Side-chain swaps in a minibinder against a polyketide cyclase

The target is a polyketide cyclase from Actinomycetes.

Target sequence: MHLFECEAIFEAEPAAVWAVWTDVARWHEWDVSKEIARLDGPFQPGVSGWAKQRGTLGGSFTITVVEAGRRWVTECPMPMGKVIFDHVLEPVAGGRVRVVKKVDVEGGSAPLLRLLAPRMRREITESLAALESQVS

Starting binder: MKAFEDMTMEEFQKLSLEEQRRRLSDLYESVRRRNAARGDGSEEAVLRDYQVAVAKHVARNLPFP

In silico complex, binder last:
Amino acid sequence: MHLFECEAIFEAEPAAVWAVWTDVARWHEWDVSKEIARLDGPFQPGVSGWAKQRGTLGGSFTITVVEAGRRWVTECPMPMGKVIFDHVLEPVAGGRVRVVKKVDVEGGSAPLLRLLAPRMRREITESLAALESQVS
Amino acid sequence: MKAFEDMTMEEFQKLSLEEQRRRLSDLYESVRRRNAARGDGSEEAVLRDYQVAVAKHVARNLPFP
Repeated sequence: MHLFECEAIFEAEPAAVWAVWTDVARWHEWDVSKEIARLDGPFQPGVSGWAKQRGTLGGSFTITVVEAGRRWVTECPMPMGKVIFDHVLEPVAGGRVRVVKKVDVEGGSAPLLRLLAPRMRREITESLAALESQVS
Repeated sequence: MKAFEDMTMEEFQKLSLEEQRRRLSDLYESVRRRNAARGDGSEEAVLRDYQVAVAKHVARNLPFP
């Protein structure tokens, strides 16, 4: 089930965005909502990490897809299902990049995540704005 | 036996689906009892408050990677 997506056009090369976005250990340095973030291995499918949004207890995620320079996907557990975060970089005209973050939910508890969608959209929108500041 | 609200999502996901369903059912009944005790025991209020309780716990444990 697709919940929503956020997107923006950055005045930056895709590789510059990729380098910042996938450096998990440094997320807390630029993403104001992130207090802690770590990856427990190399940036590749099957590797797990942990991150803490400000004001929360934090939680684990697992990288499931890496298409270098173009797309990466994570999953987070939830009751009777999972949340999927899909990150896409698409080159566009003029040396720019379209940056997309998609949120999907699978499993019997999927409708419950609609209650969180406004907060998630707000935080992801702010995160993308912060990412843009790092690469422009 | 840990209640849903005392488990991380990683711990909860390790439970069988039947065990997950039972923990969520226990939470629903707990909400129903609390709502009844304060005079707000309509099915609509209980369902809403149950859904909020689940979502709140998920939000406390969900990273946005």

All structures and binding outcomes here are computed predictions, not assay results.

The first variant combines F12A and A55E. Binder F12 rests on the target's P79, and A55 on its L115 and L116. Predicted affinity decreases, so the starting design remains the baseline. A12 makes no steady contact, while E55 hydrogen-bonds to the L115 backbone but trades L116 for L112. Lost hydrophobic contact at either site could be responsible.

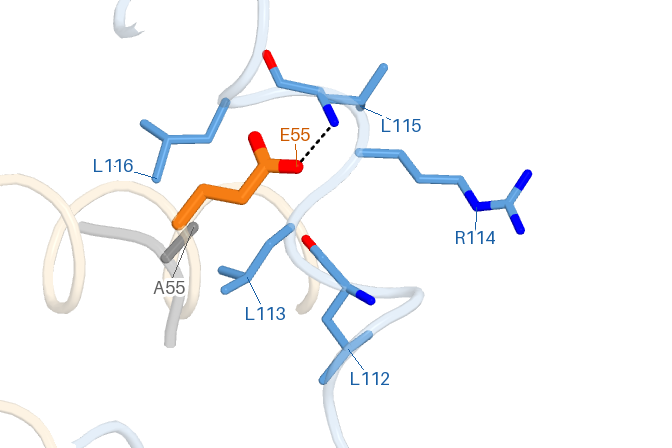
A55E beside target L112, L115 and L116, with the old side chain gray, the new one orange and target residues blue. Here and below, any dashes link polar atoms that lie close in one sampled model; the text counts only contacts that most of the models share.

Next come M9V and Q20D. M9 lies along target P77, M78 and P79, and Q20 touches M80 and hydrogen-bonds to its backbone. The pair is expected to reduce affinity sharply and is dropped. No reliable binding arrangement emerges. Both side chains are shorter and may fail to reach this target loop.

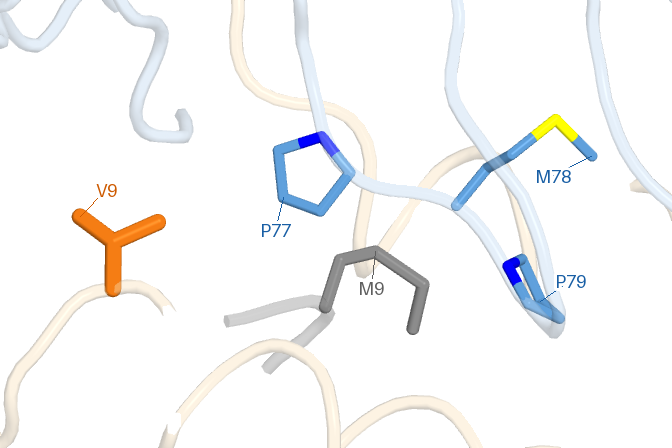
M9V near target P77, M78 and P79, with the variant superimposed on the earlier design's pose.

R60E reverses the charge of a residue that touches target L57 and forms backbone hydrogen bonds with L57 and G58. Predicted affinity is about the same, and the baseline stands. E60 keeps all these contacts, which suggests that the backbone matters more here than the charge.

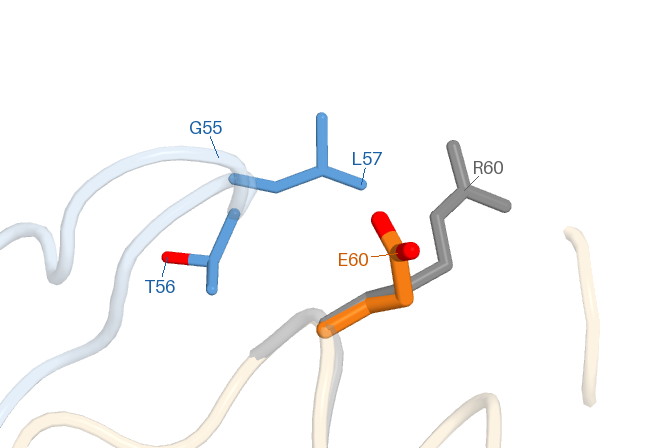
R60E beside target G55, T56 and L57.

M9N and E10Q change the methionine on the target's P77–P79 stretch and a glutamate that only grazes its S60 and P77. The modelled interaction holds roughly level, and neither swap is kept. N9 retains only M78, but Q10 reaches target W50 and P77, and binder T8 also meets W50. These gains may offset the losses, which include binder R60's backbone bonds.

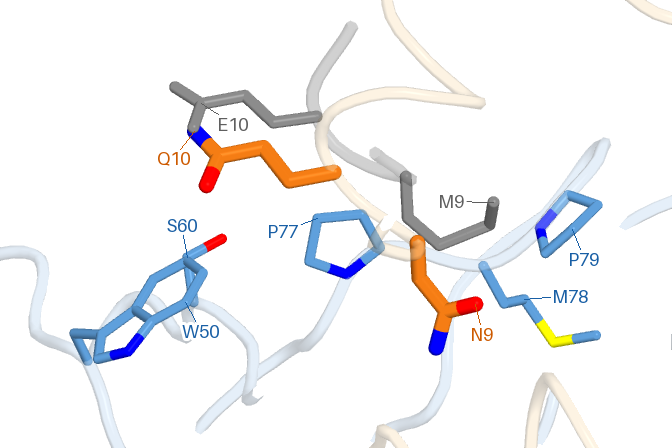
M9N and E10Q with target W50, S60 and P77–P79.

L62M alters a residue in the binder's C-terminal loop that sits against target C76, V83 and M120. Predicted affinity increases, and this becomes the baseline. M62 now contacts target F85, while binder F64 gains I124 and loses a hydrogen bond to K101. The longer, unbranched methionine probably fits this hydrophobic pocket better.

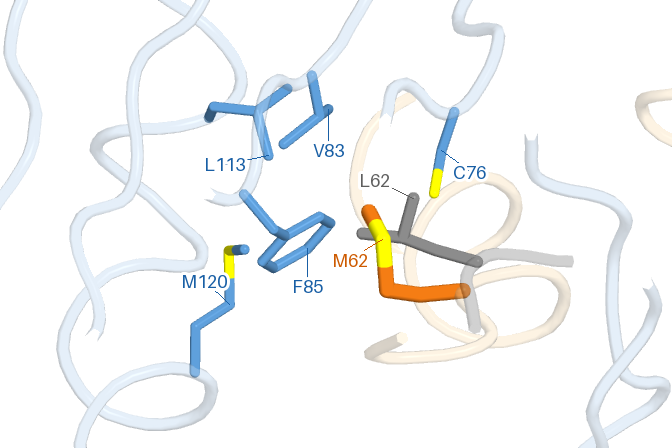
L62M among target C76, V83, F85 and M120.

R21N and R60F replace two arginines, the first touching target M80 and the second bonded through its backbone to L57 and G58. The modelled interaction gets much weaker, and both are discarded. The variant has no dependable pose, so contacts cannot show whether the shorter residue or the bulky ring is responsible.

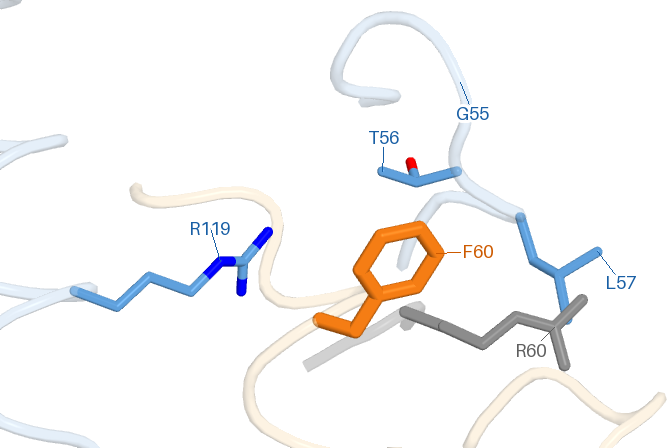
R60F with target G55, T56, L57 and R119.

In the binder's first helix, F12L and Q13D change residues that lean on target P79 and P77, respectively. Together they are expected to enhance affinity greatly, and both join the baseline. L12 and D13 touch the same two prolines, so the contacts do not explain the gain, and neither swap can be credited alone.

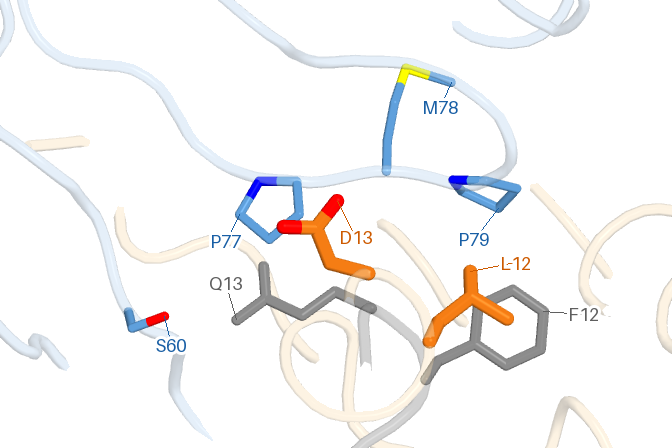
F12L and Q13D next to target S60 and P77–P79.

The next variant carries E10Y and F64Y. In this baseline E10 hydrogen-bonds to target S60, while F64 contacts Q53, M120, E123 and I124 and bonds to K34 through its backbone. Predicted affinity hardly moves, so the baseline is unchanged. Y64 keeps those contacts and Y10 only brushes S60. The added hydroxyl at 64 seems tolerated, and the S60 bonds may be dispensable.

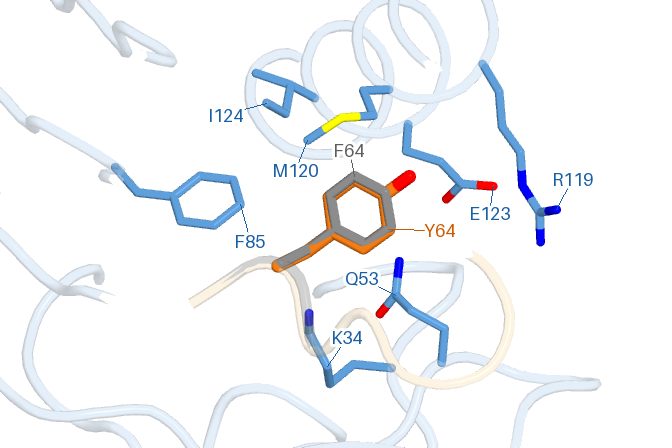
F64Y amid target K34, Q53, M120, E123 and I124.

A59Y and R60K sit at the end of the binder's third helix, where A59 touches target L116 and R60 pairs with the L57 and G58 backbone. The modelled interaction gets stronger, and both are carried forward. Y59 spans L116, R119 and M120, while K60 holds L57 but loses the G58 bond. The ring's wider coverage of the target helix is a plausible reason, though it is not tested alone.

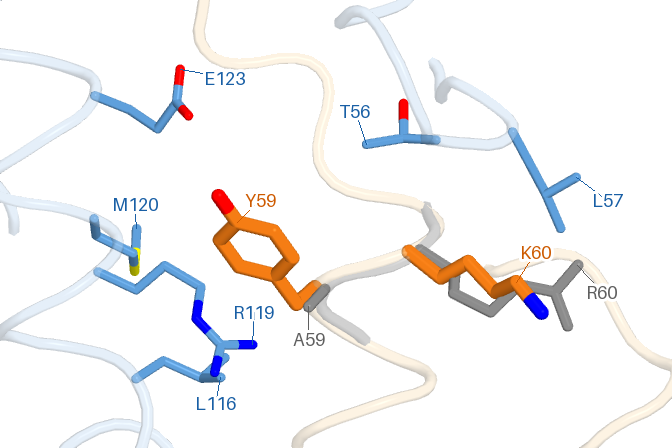
A59Y and R60K with target L57, L116, R119 and M120.

E10D shortens the residue bonded to target S60. It comes with P63V, which replaces a proline nestled against target A51, G59, F61 and C76 and backbone-bonded to K34. Predicted affinity decreases, and the baseline stays. D10 keeps a bond to S60, but V63 loses G59, C76 and the K34 bond. Binder M62 also leaves F85 and M120, hinting that the proline shapes the surrounding loop.

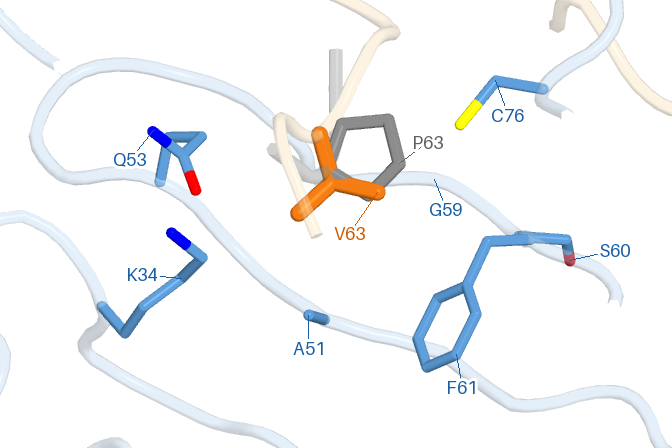
P63V with target K34, A51, Q53, G59, F61 and C76.

P63H, on its own, puts a larger, polar ring in that same spot by target F61 and C76. This is expected to reduce affinity substantially and is not adopted. H63 shifts toward W27 and Q53, losing G59, F61, C76 and the K34 bond. Again binder M62 leaves F85 and M120, and Y59 leaves M120, supporting the idea that a compact, rigid proline positions its neighbors.

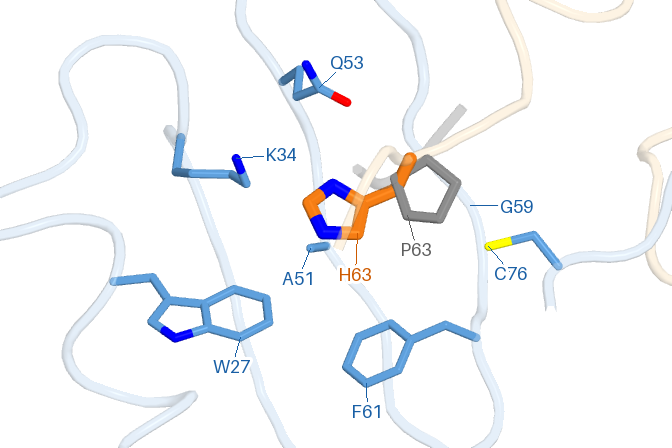
P63H among target W27, K34, A51, Q53, F61 and C76.

L17A trims a leucine in the second helix that touches target M80. Predicted affinity is essentially unchanged, and the baseline keeps its leucine. A17 hardly reaches M80, so this contact probably contributes little.

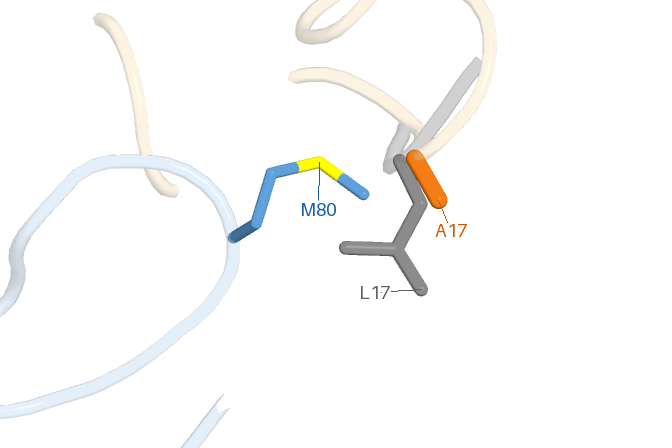
L17A next to target M80.

L17W enlarges the same M80-facing residue, and M62V shrinks the methionine now lying against target V83, F85 and M120. The modelled interaction gets weaker, so neither is retained. W17 still meets M80, but V62 touches only C76, and binder F64 loses I124. An underfilled pocket is a likely cause, although the tryptophan may contribute.

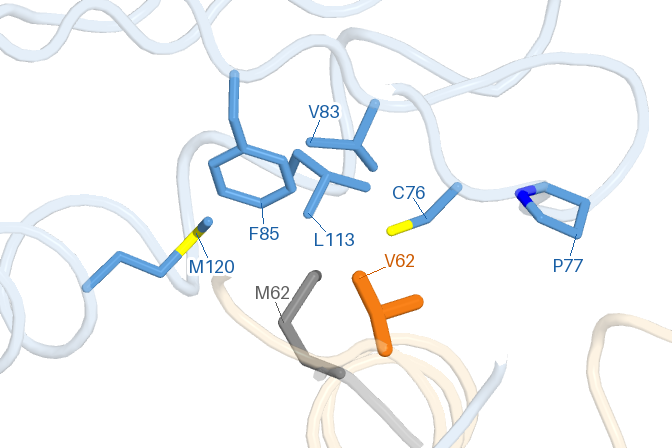
M62V with target C76, V83, F85 and M120.

D13V puts a nonpolar side chain in place of the aspartate beside target P77. Predicted affinity decreases steeply, and D13 stays. V13 still touches P77, so the contacts offer no clear explanation. This position may prefer a polar residue, or the beta-branched valine may suit the helix poorly.

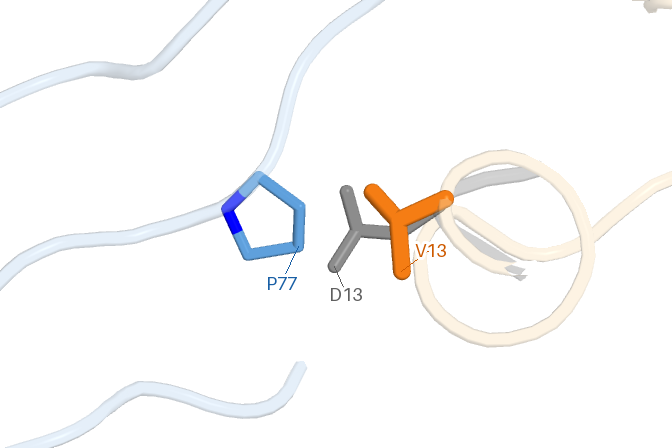
D13V beside target P77.

Q20H and L24D both fall in the second helix, where Q20 bonds to the target's M80 backbone and L24 rests on P79. A large drop in affinity is predicted, and the pair is set aside. No credible pose is found. Losing the glutamine's bond could matter, as could putting a charge against the proline.

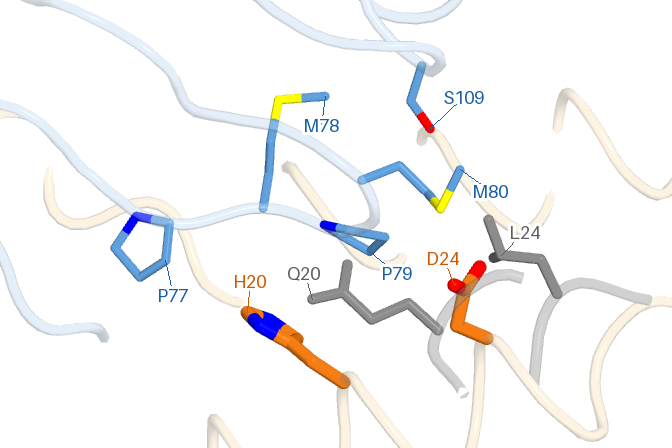
Q20H and L24D near target P77–M80 and S109.

M9E introduces an acid where methionine touches target P77 and P79. The modelled interaction gets far weaker, and the baseline holds. E9 still contacts both prolines, but binder L12 loses P79. Since asparagine was tolerated here alongside E10Q, the trouble may be negative charge on a nonpolar surface rather than polarity in general.

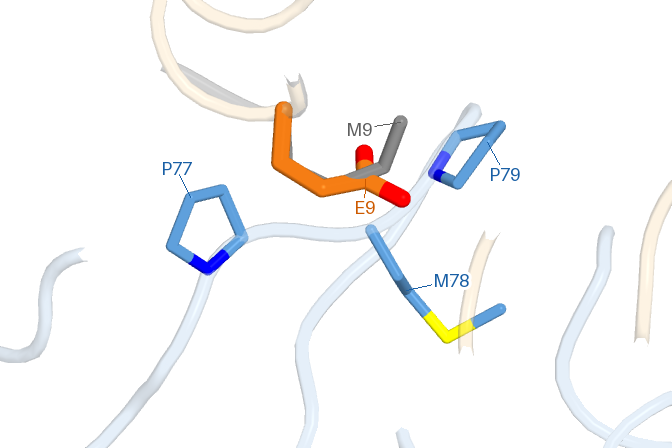
M9E alongside target P77, M78 and P79.

K60A and P65L change the lysine against target L57 and the terminal proline, which sits among W27, F61, T74 and F85 and bonds through its backbone to H87 and K101. They are expected to reduce affinity and are left out. L65 preserves those contacts, and A60 makes backbone bonds to L57 and G58 but no longer nestles against L57. Binder Y59 and M62 both lose M120, and P63 loses its K34 bond, suggesting that one or both swaps unsettle the loop.

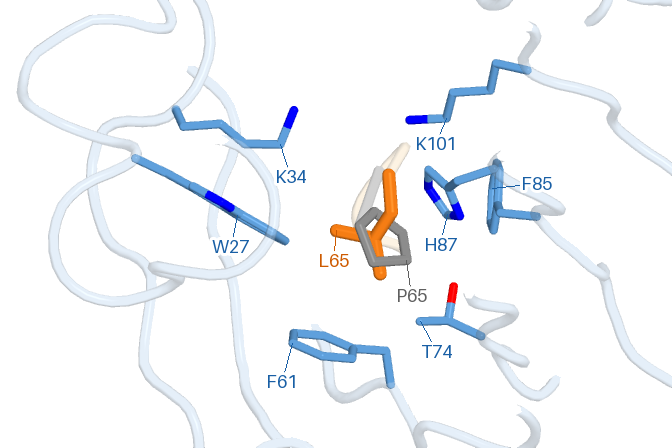
P65L among target W27, F61, T74, F85, H87 and K101.

The best design overall carries F12L, Q13D, A59Y, R60K and L62M. Its predicted affinity is far higher than the starting design's, and its interface is modelled with confidence.

Final binder: MKAFEDMTMEELDKLSLEEQRRRLSDLYESVRRRNAARGDGSEEAVLRDYQVAVAKHVYKNMPFP

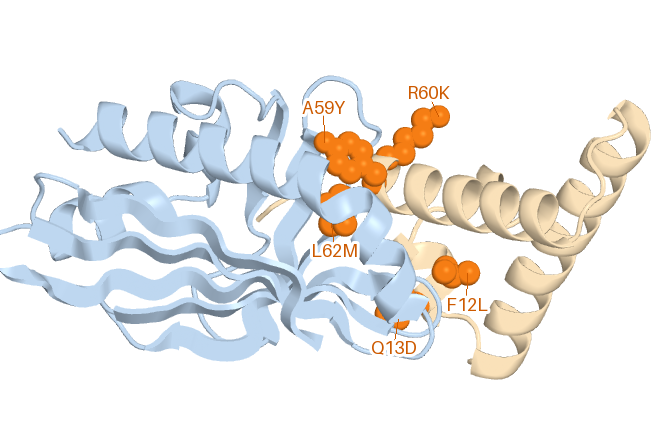
The final complex, with the target pale blue, the binder pale orange and side chains that differ from the start as orange spheres.

The predictions favor a binder whose C-terminal loop fills the target's largely hydrophobic pocket. That means a long, flexible methionine at 62 against target V83, F85 and M120, proline at 63 by F61 and C76, and phenylalanine or tyrosine at 64. Proline is also the safer choice at 65, where the backbone bonds to target H87 and K101. Just before the loop, the favored pairing is Y59, across target L116, R119 and M120, with K60, whose charge seems less important than its backbone bond to L57.

On the target's P77–M80 loop, the predictions favor binder M9 and the L12 and D13 pair, with Q20, R21 and L24 left in place, though those three were changed only in double swaps. Binder positions 10 and 17 look more forgiving. The clearest things to avoid are glutamate at 9, valine at 13 and histidine at 63, along with combinations that pull Y59 and M62 away from the target's M120.